The target is the biofilm growth-associated repressor from Pseudomonadota.

Target sequence: MNVTEMIPAAEAAAELMSSLSHPQRLLVLCALVDGEKSVAELRRELGIEQVPMSQQLMRLRADGLVESRREGTTVYYAITRPEVLTVINALHGAFCRKE

Starting binder sequence: SDAGVDAGWREIRKLNDPDMPPKEKYERSAKLWDALNALYEQDPENRPRIETIKYALLMVFRKLLRAGKLPKDDPVAQEARAALRAMA

The two are predicted to dock like this:
């Protein structure tokens, strides 16, 4: 890959890293690795209050990293981009000894 | 399609139910694996979303593997083992 081809890829990667540069957003993405979860499930698992949780989910959705679907009165969130999973797995390996 | 992706996530949620017997969990996971591969070919617009569902399904297979409940000789289970090795 020459430098001209690398510029768009580097920009896309930098945007992803910027989206991941908040600990709570990282934790939300980690919680979603196994599949979709509701806001209530995410709050319970991560110990995050409703307003901060909604703020992180809105930012992740605006960045195109998660999507929502409605089922009855429940809204579920899921990761939309496979490269997010690659990064999360690498970070987990680098910073966590187990799991 | 959006409907196919939604159905995939719905099935993943059922597969993550800890009360589902391992035999049923494997059988449904294998069917979903084949369905997602077919959807991937038929729905190029949604390939990134289908890939993320397949990743979640690999986590179901990993849990079965760690529990000693992933069949050794079934073609889907062999595919899952290979994919899990590639991720490590």
């Amino acid at each position: 890959m020459n430098v001209t081809e690398m510029i768009p890829a580097a920009e896309a990667a930098a945007e992803l890293m910027s989206s991941l540069s908040h600990p709570q957003r990282l934790l939300v993405l980690c919680a979603l690795v196994d599949g979709e979860k509701s806001v209530a499930e995410l709050r319970r698992e991560l110990g995050i209050e409703q307003v901060p949780m909604s703020q992180q989910l809105m930012r992740l959705r605006a960045d195109g990293l998660v999507e929502s679907r409605r089922e009855g009165t429940t809204v579920y969130y899921a990761i939309t981009r496979p490269e997010v999973l690659t990064v999360i797995n690498a970070l987990h390996g680098a910073f966590c000894r187990k799991e | 399609s959006d409907a196919g992706v939604d159905a995939g996530w719905r099935e993943i949620r059922k597969l993550n139910d800890p009360d589902m017997p391992p035999k049923e969990k494997y059988e449904r996971s294998a069917k979903l694996w084949d369905a997602l591969n077919a959807l991937y070919e038929q729905d190029p617009e949604n390939r990134p979303r289908i890939e993320t569902i397949k990743y979640a399904l690999l986590m179901v297979f990993r849990k079965l593997l760690r529990a000693g409940k992933l069949p050794k000789d079934d073609p889907v289970a062999q595919e899952a083992r290979a994919a899990l090795r590639a991720m490590a």

All structures and effects on binding described here are computed predictions, not measurements.

## Variant 1: D6Y

D6, in the binder's first helix, rests against target R69. With D6Y, predicted binding improves greatly over the starting design. Y6 keeps the same partner, and its broad aromatic ring may offer the arginine a better surface than the short aspartate does. This variant becomes the working design.

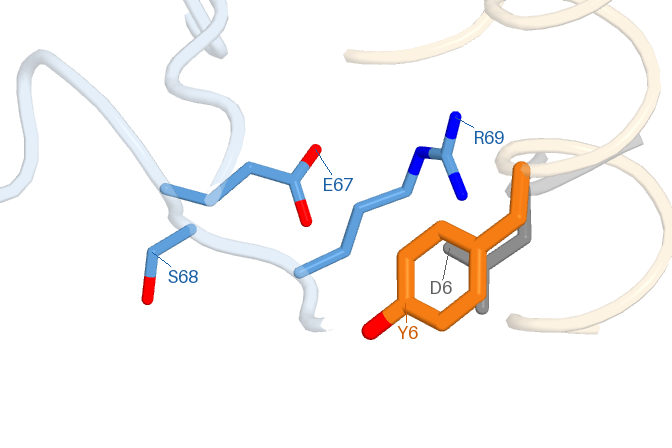
D6Y beside target E67, S68 and R69, with the old side chain in gray, the new one in orange and target residues in blue. Each close-up shows one of several predicted models, with close polar atoms joined by dashes; a bond that most other predictions lack is treated as absent in the text.

## Variant 2: R49M

R49, in the binder's third helix, forms a salt bridge with target E67. R49M amounts to a large downgrade in predicted binding. Methionine touches target E67 and T80 but cannot pair with a charge, and binder P48 loses contact with target P82. The salt bridge probably helps seat this end of the helix, and R49 is retained.

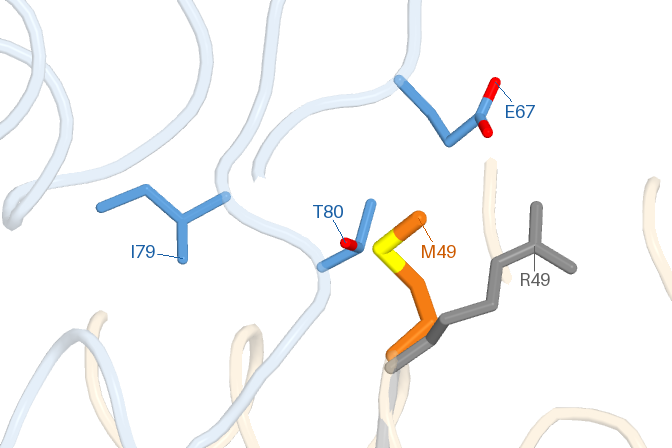
R49M with target E67, I79 and T80.

## Variant 3: W9R and M59Q

Binder W9 lies against target G35, E36 and A78, while binder M59 only grazes target V33 and D34. Given W9R and M59Q, predicted binding rises. R9 keeps the E36 and A78 contacts and adds a salt bridge to target E67, and Q59 settles against D34. Polar side chains plausibly suit this acidic surface, although the gain cannot be assigned to either substitution. Both enter the working design.

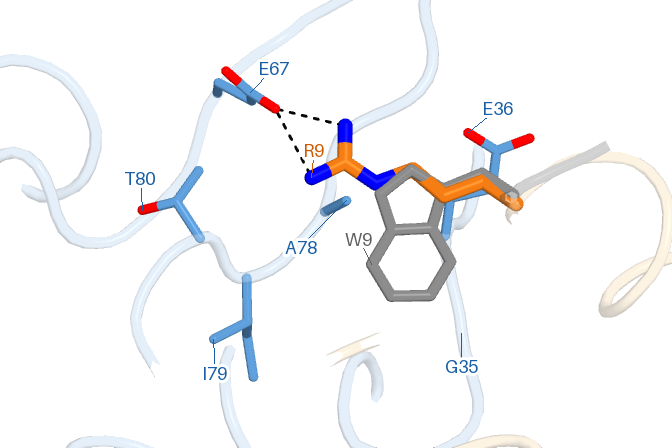
W9R among target residues including G35, E36, E67 and A78.

## Variant 4: Y6R

Binder Y6 leans on target R69. With Y6R, modelled binding deteriorates sharply versus the working design, and no reliable bound arrangement emerges. The likely cause is that a positive charge, in place of the ring, repels R69. Tyrosine stays.

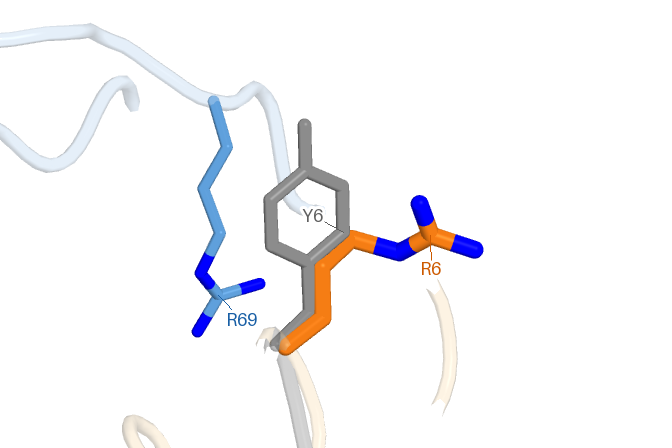
Y6R near target R69, with the variant overlaid on the working design's pose.

## Variant 5: R49S and K63R

Binder R49 and K63 form salt bridges with target E67 and D34, respectively. Together, R49S and K63R are a severe downgrade to expected binding, leaving the binder's placement uncertain. Serine gives up both charge and reach, whereas K63R conserves charge, so position 49 is the likelier cause, although the pair does not separate them. Neither is kept.

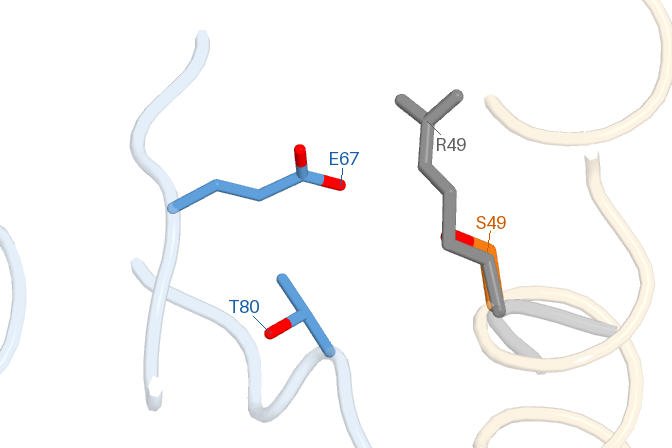
R49S with target E67 and T80, superimposed on the working design's pose.

## Variant 6: R10E

Binder R10 sits near the like charge of target R69 and forms a salt bridge with target E71. Given R10E, computed binding drops steeply, and the complex cannot be modelled with confidence. Glutamate might complement R69, but it would also turn attraction to E71 into repulsion, which appears to matter more. R10 remains.

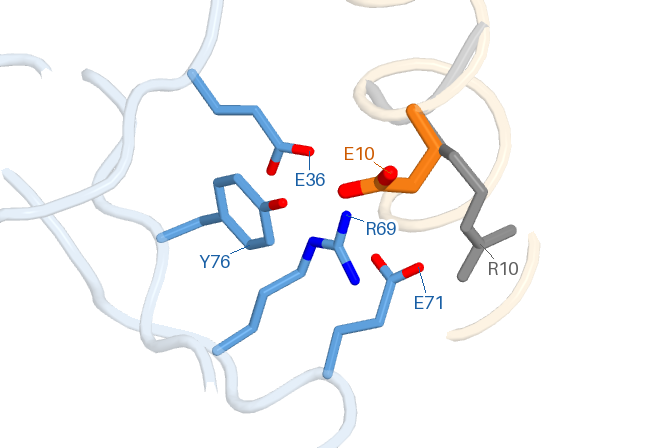
R10E overlaid on the working design's pose, with target E36, R69, E71 and Y76.

## Variant 7: R13F and Y55T

Binder R13 forms salt bridges with target E36 and E71 and a hydrogen bond with target Y76, while lying near target R69. Binder Y55 covers target V33 and L85. With R13F and Y55T, predicted binding deteriorates greatly, and no dependable pose is found. Phenylalanine cannot maintain the polar network, and threonine offers less nonpolar surface, so either could be responsible. The working design is unchanged.

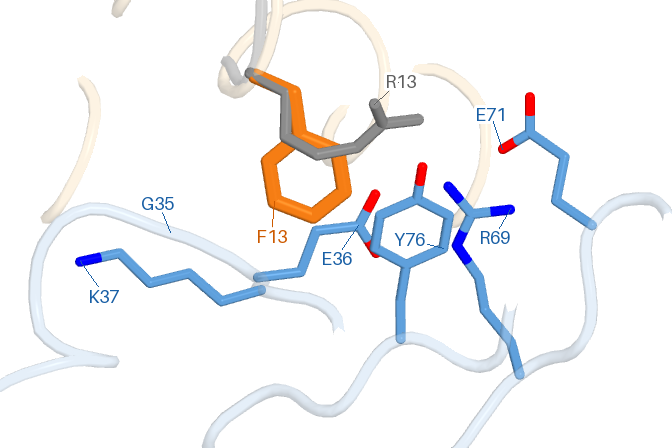
R13F placed on the working design's pose, near target E36, R69, E71 and Y76.

## Variant 8: T52Y

Binder T52 nestles among target I79, T80, R81, P82 and L85 and hydrogen bonds to the I79 backbone. T52Y is predicted to be a major downgrade to binding. The binder shifts, Y52 finds no stable partner, and binder R9 and K63 lose their packing against target E67 and salt bridge to target D34, respectively. The ring is probably too large for this snug site, and it is not adopted.

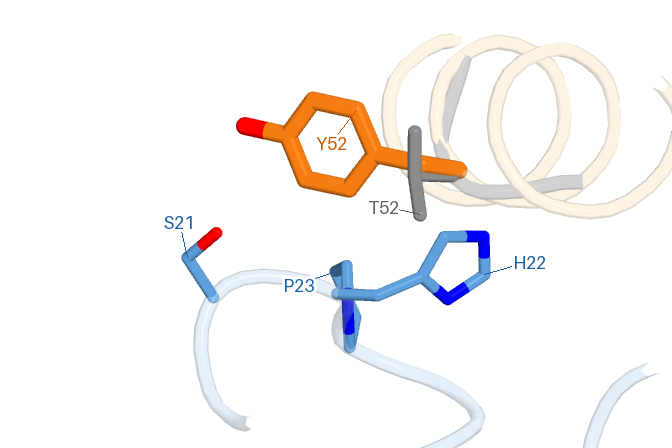
T52Y with target S21, H22 and P23, with the previous binder overlaid on the new pose.

## Variant 9: P48N and R49H

Binder P48 touches target P82, and its neighbor R49 pairs with target E67. Given P48N and R49H, modelled binding drops. N48 still reaches P82, but H49 rests on target T80 without a salt bridge, and binder R9 also loses its hold on E67. Losing both charge pairs is a plausible explanation, though an effect of P48N cannot be excluded. Both substitutions are set aside.

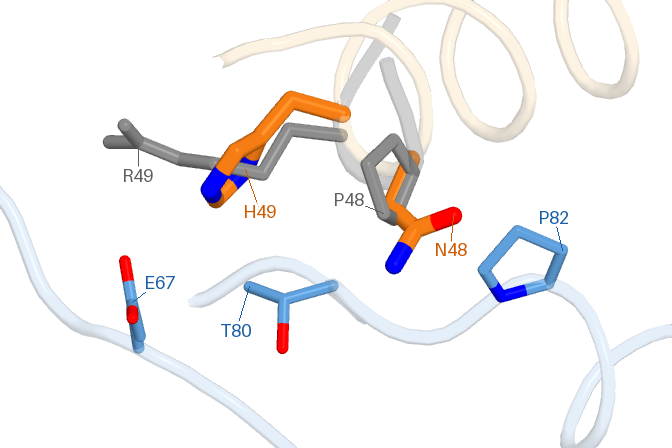
R49H and P48N with target E67, T80 and P82.

## Variant 10: P48L

Binder P48 meets target P82 from the third helix. With P48L, computed binding deteriorates markedly, and the binder has no trustworthy placement. The contacts alone do not explain so large a loss. Leucine may be too bulky here, or proline's rigid backbone may help shape the helix. Proline is retained.

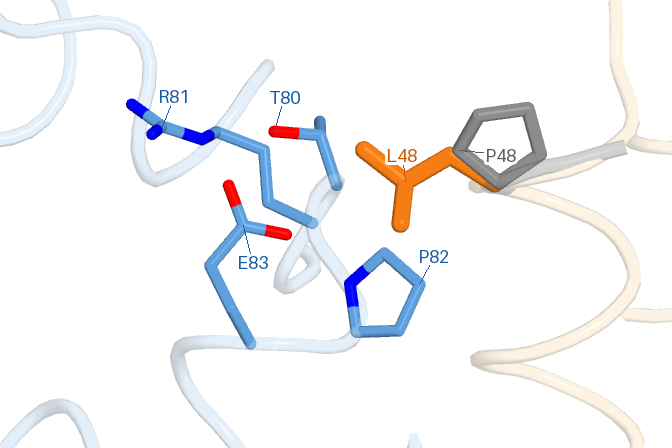
P48L superimposed on the working design's pose, beside target T80, R81, P82 and E83.

## Variant 11: R9H

Binder R9 contacts target E36, E67 and A78, forming a salt bridge with E67. R9H is a roughly neutral substitution for predicted binding. H9 keeps E36 and A78 but gives up E67, which suggests that this salt bridge is dispensable while binder R49 still pairs with the same glutamate. The working design keeps R9.

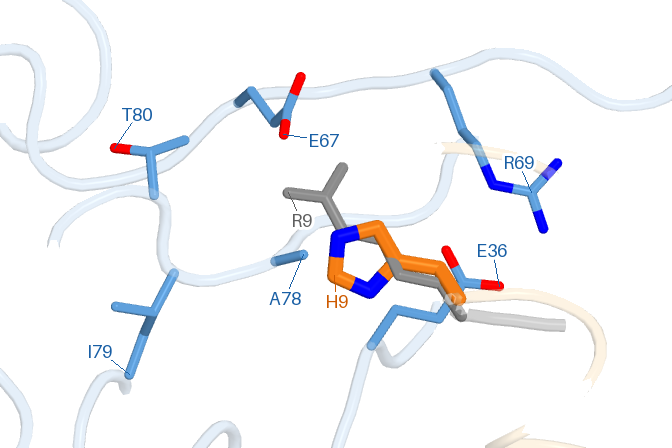
R9H among target residues including E36, E67 and A78.

## Variant 12: R13L and K63E

Binder R13 engages target E36, E71 and Y76, and binder K63 pairs with target D34. Given R13L and K63E, expected binding drops heavily, with no well-defined complex. Leucine removes a positive charge from an acidic patch, and glutamate would face the like charge of D34. Either could contribute, and neither is carried forward.

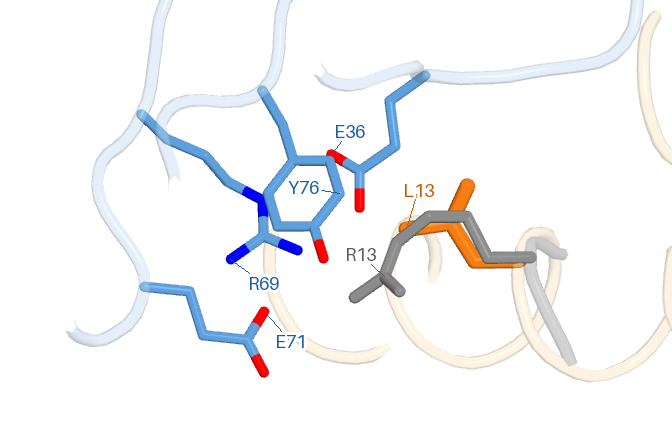
R13L from the double variant, overlaid on the working design's pose with target E36, R69, E71 and Y76.

## Variant 13: R13L

Here binder R13, the partner of target E36, E71 and Y76, is replaced while binder K63 is left intact. With R13L alone, predicted binding again deteriorates greatly, and the pose remains unresolved. This substitution is therefore sufficient for a large loss. As with phenylalanine, a nonpolar side chain apparently cannot replace arginine's salt bridges and hydrogen bond. R13 stays.

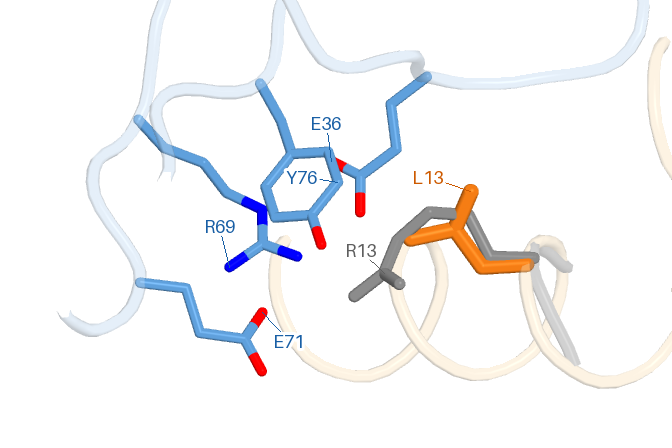
R13L alone, overlaid on the working design's pose with target E36, R69, E71 and Y76.

## Variant 14: T52V

Binder T52 hydrogen bonds to the backbone of target I79 and fits against target I79 through P82 and L85. T52V is an upgrade to modelled binding. V52 keeps I79, R81, P82 and L85, although the hydrogen bond, the T80 contact and the salt bridge from binder K63 to target D34 disappear. Valine is close to threonine in size, with a methyl replacing the hydroxyl, so a compact nonpolar fit seems to outweigh the hydrogen bond. V52 joins the working design.

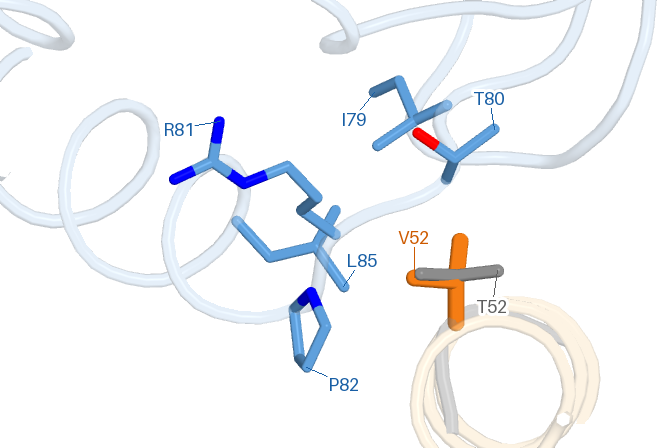
T52V with target I79, T80, R81, P82 and L85.

## Variant 15: V52D

Binder V52 occupies the site lined by target I79, R81, P82 and L85. Given V52D, predicted binding drops sharply. The binder adopts a different pose, in which D52 forms a salt bridge with target R61. Aspartate is small enough for the original site, but burying its charge among largely nonpolar neighbors is probably too costly. Valine is kept.

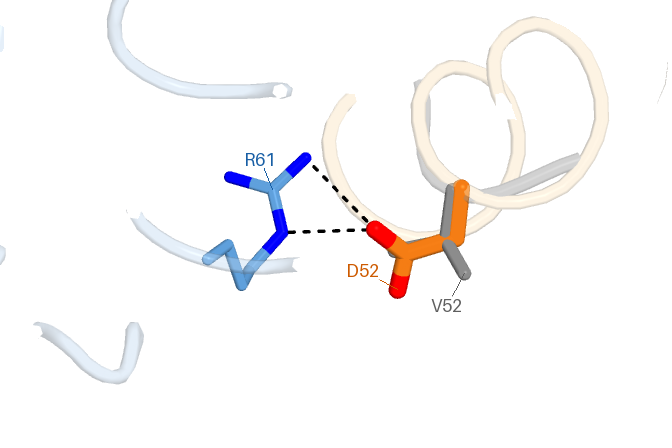
V52D with target R61, with the previous binder superimposed on the new pose.

## Variant 16: R66Y

R66, in the binder's third helix, has no consistent contact with the target. With R66Y, computed binding holds about steady versus the working design. Y66 also lacks a stable partner, which suggests that this position contributes little to the interface. The substitution is not adopted.

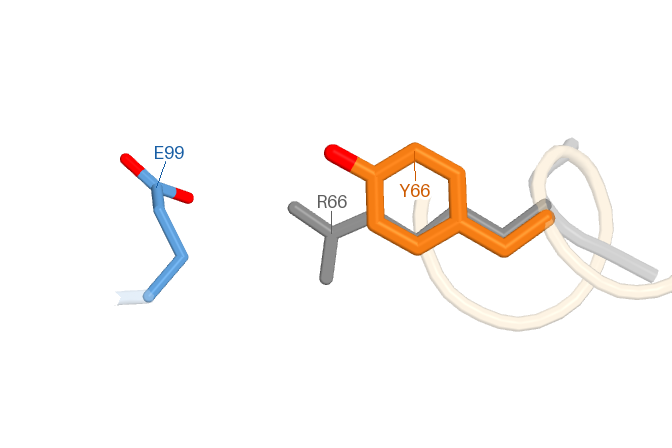
R66Y with target E99.

## Final design and target preferences

The best design is variant 14, which carries D6Y, W9R, T52V and M59Q and is predicted to bind far better than the starting design, with a confidently modelled interface.

Final binder sequence: SDAGVYAGRREIRKLNDPDMPPKEKYERSAKLWDALNALYEQDPENRPRIEVIKYALLQVFRKLLRAGKLPKDDPVAQEARAALRAMA

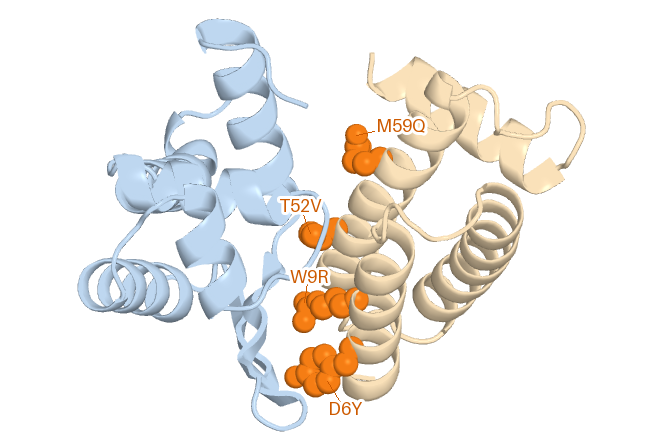
The whole final complex, with the target in pale blue, the binder in pale orange and side chains that differ from the start as orange spheres.

On the binder's first helix, the predictions favor tyrosine at position 6 against target R69, arginine at 10 for target E71, and arginine at 13 for target E36, E71 and Y76. Position 9 accepts arginine or histidine about equally.

On the third helix, they favor proline at 48 against target P82, arginine at 49 for target E67, and a small nonpolar residue, valine, at 52. Binder Y55 covers target V33 and L85 and hydrogen bonds to target N89, but is never varied alone. Binder N16 and A56 contact target D34, and binder E51 touches target P82, with their preferences untested. The salt bridge from binder K63 appears dispensable, and the separate value of binder Q59 is unknown.

The predictions disfavor arginine at binder position 6, charge reversal at 10, nonpolar residues at 13, leucine at 48, loss of the positive charge at 49, and either a bulky ring or a negative charge at 52.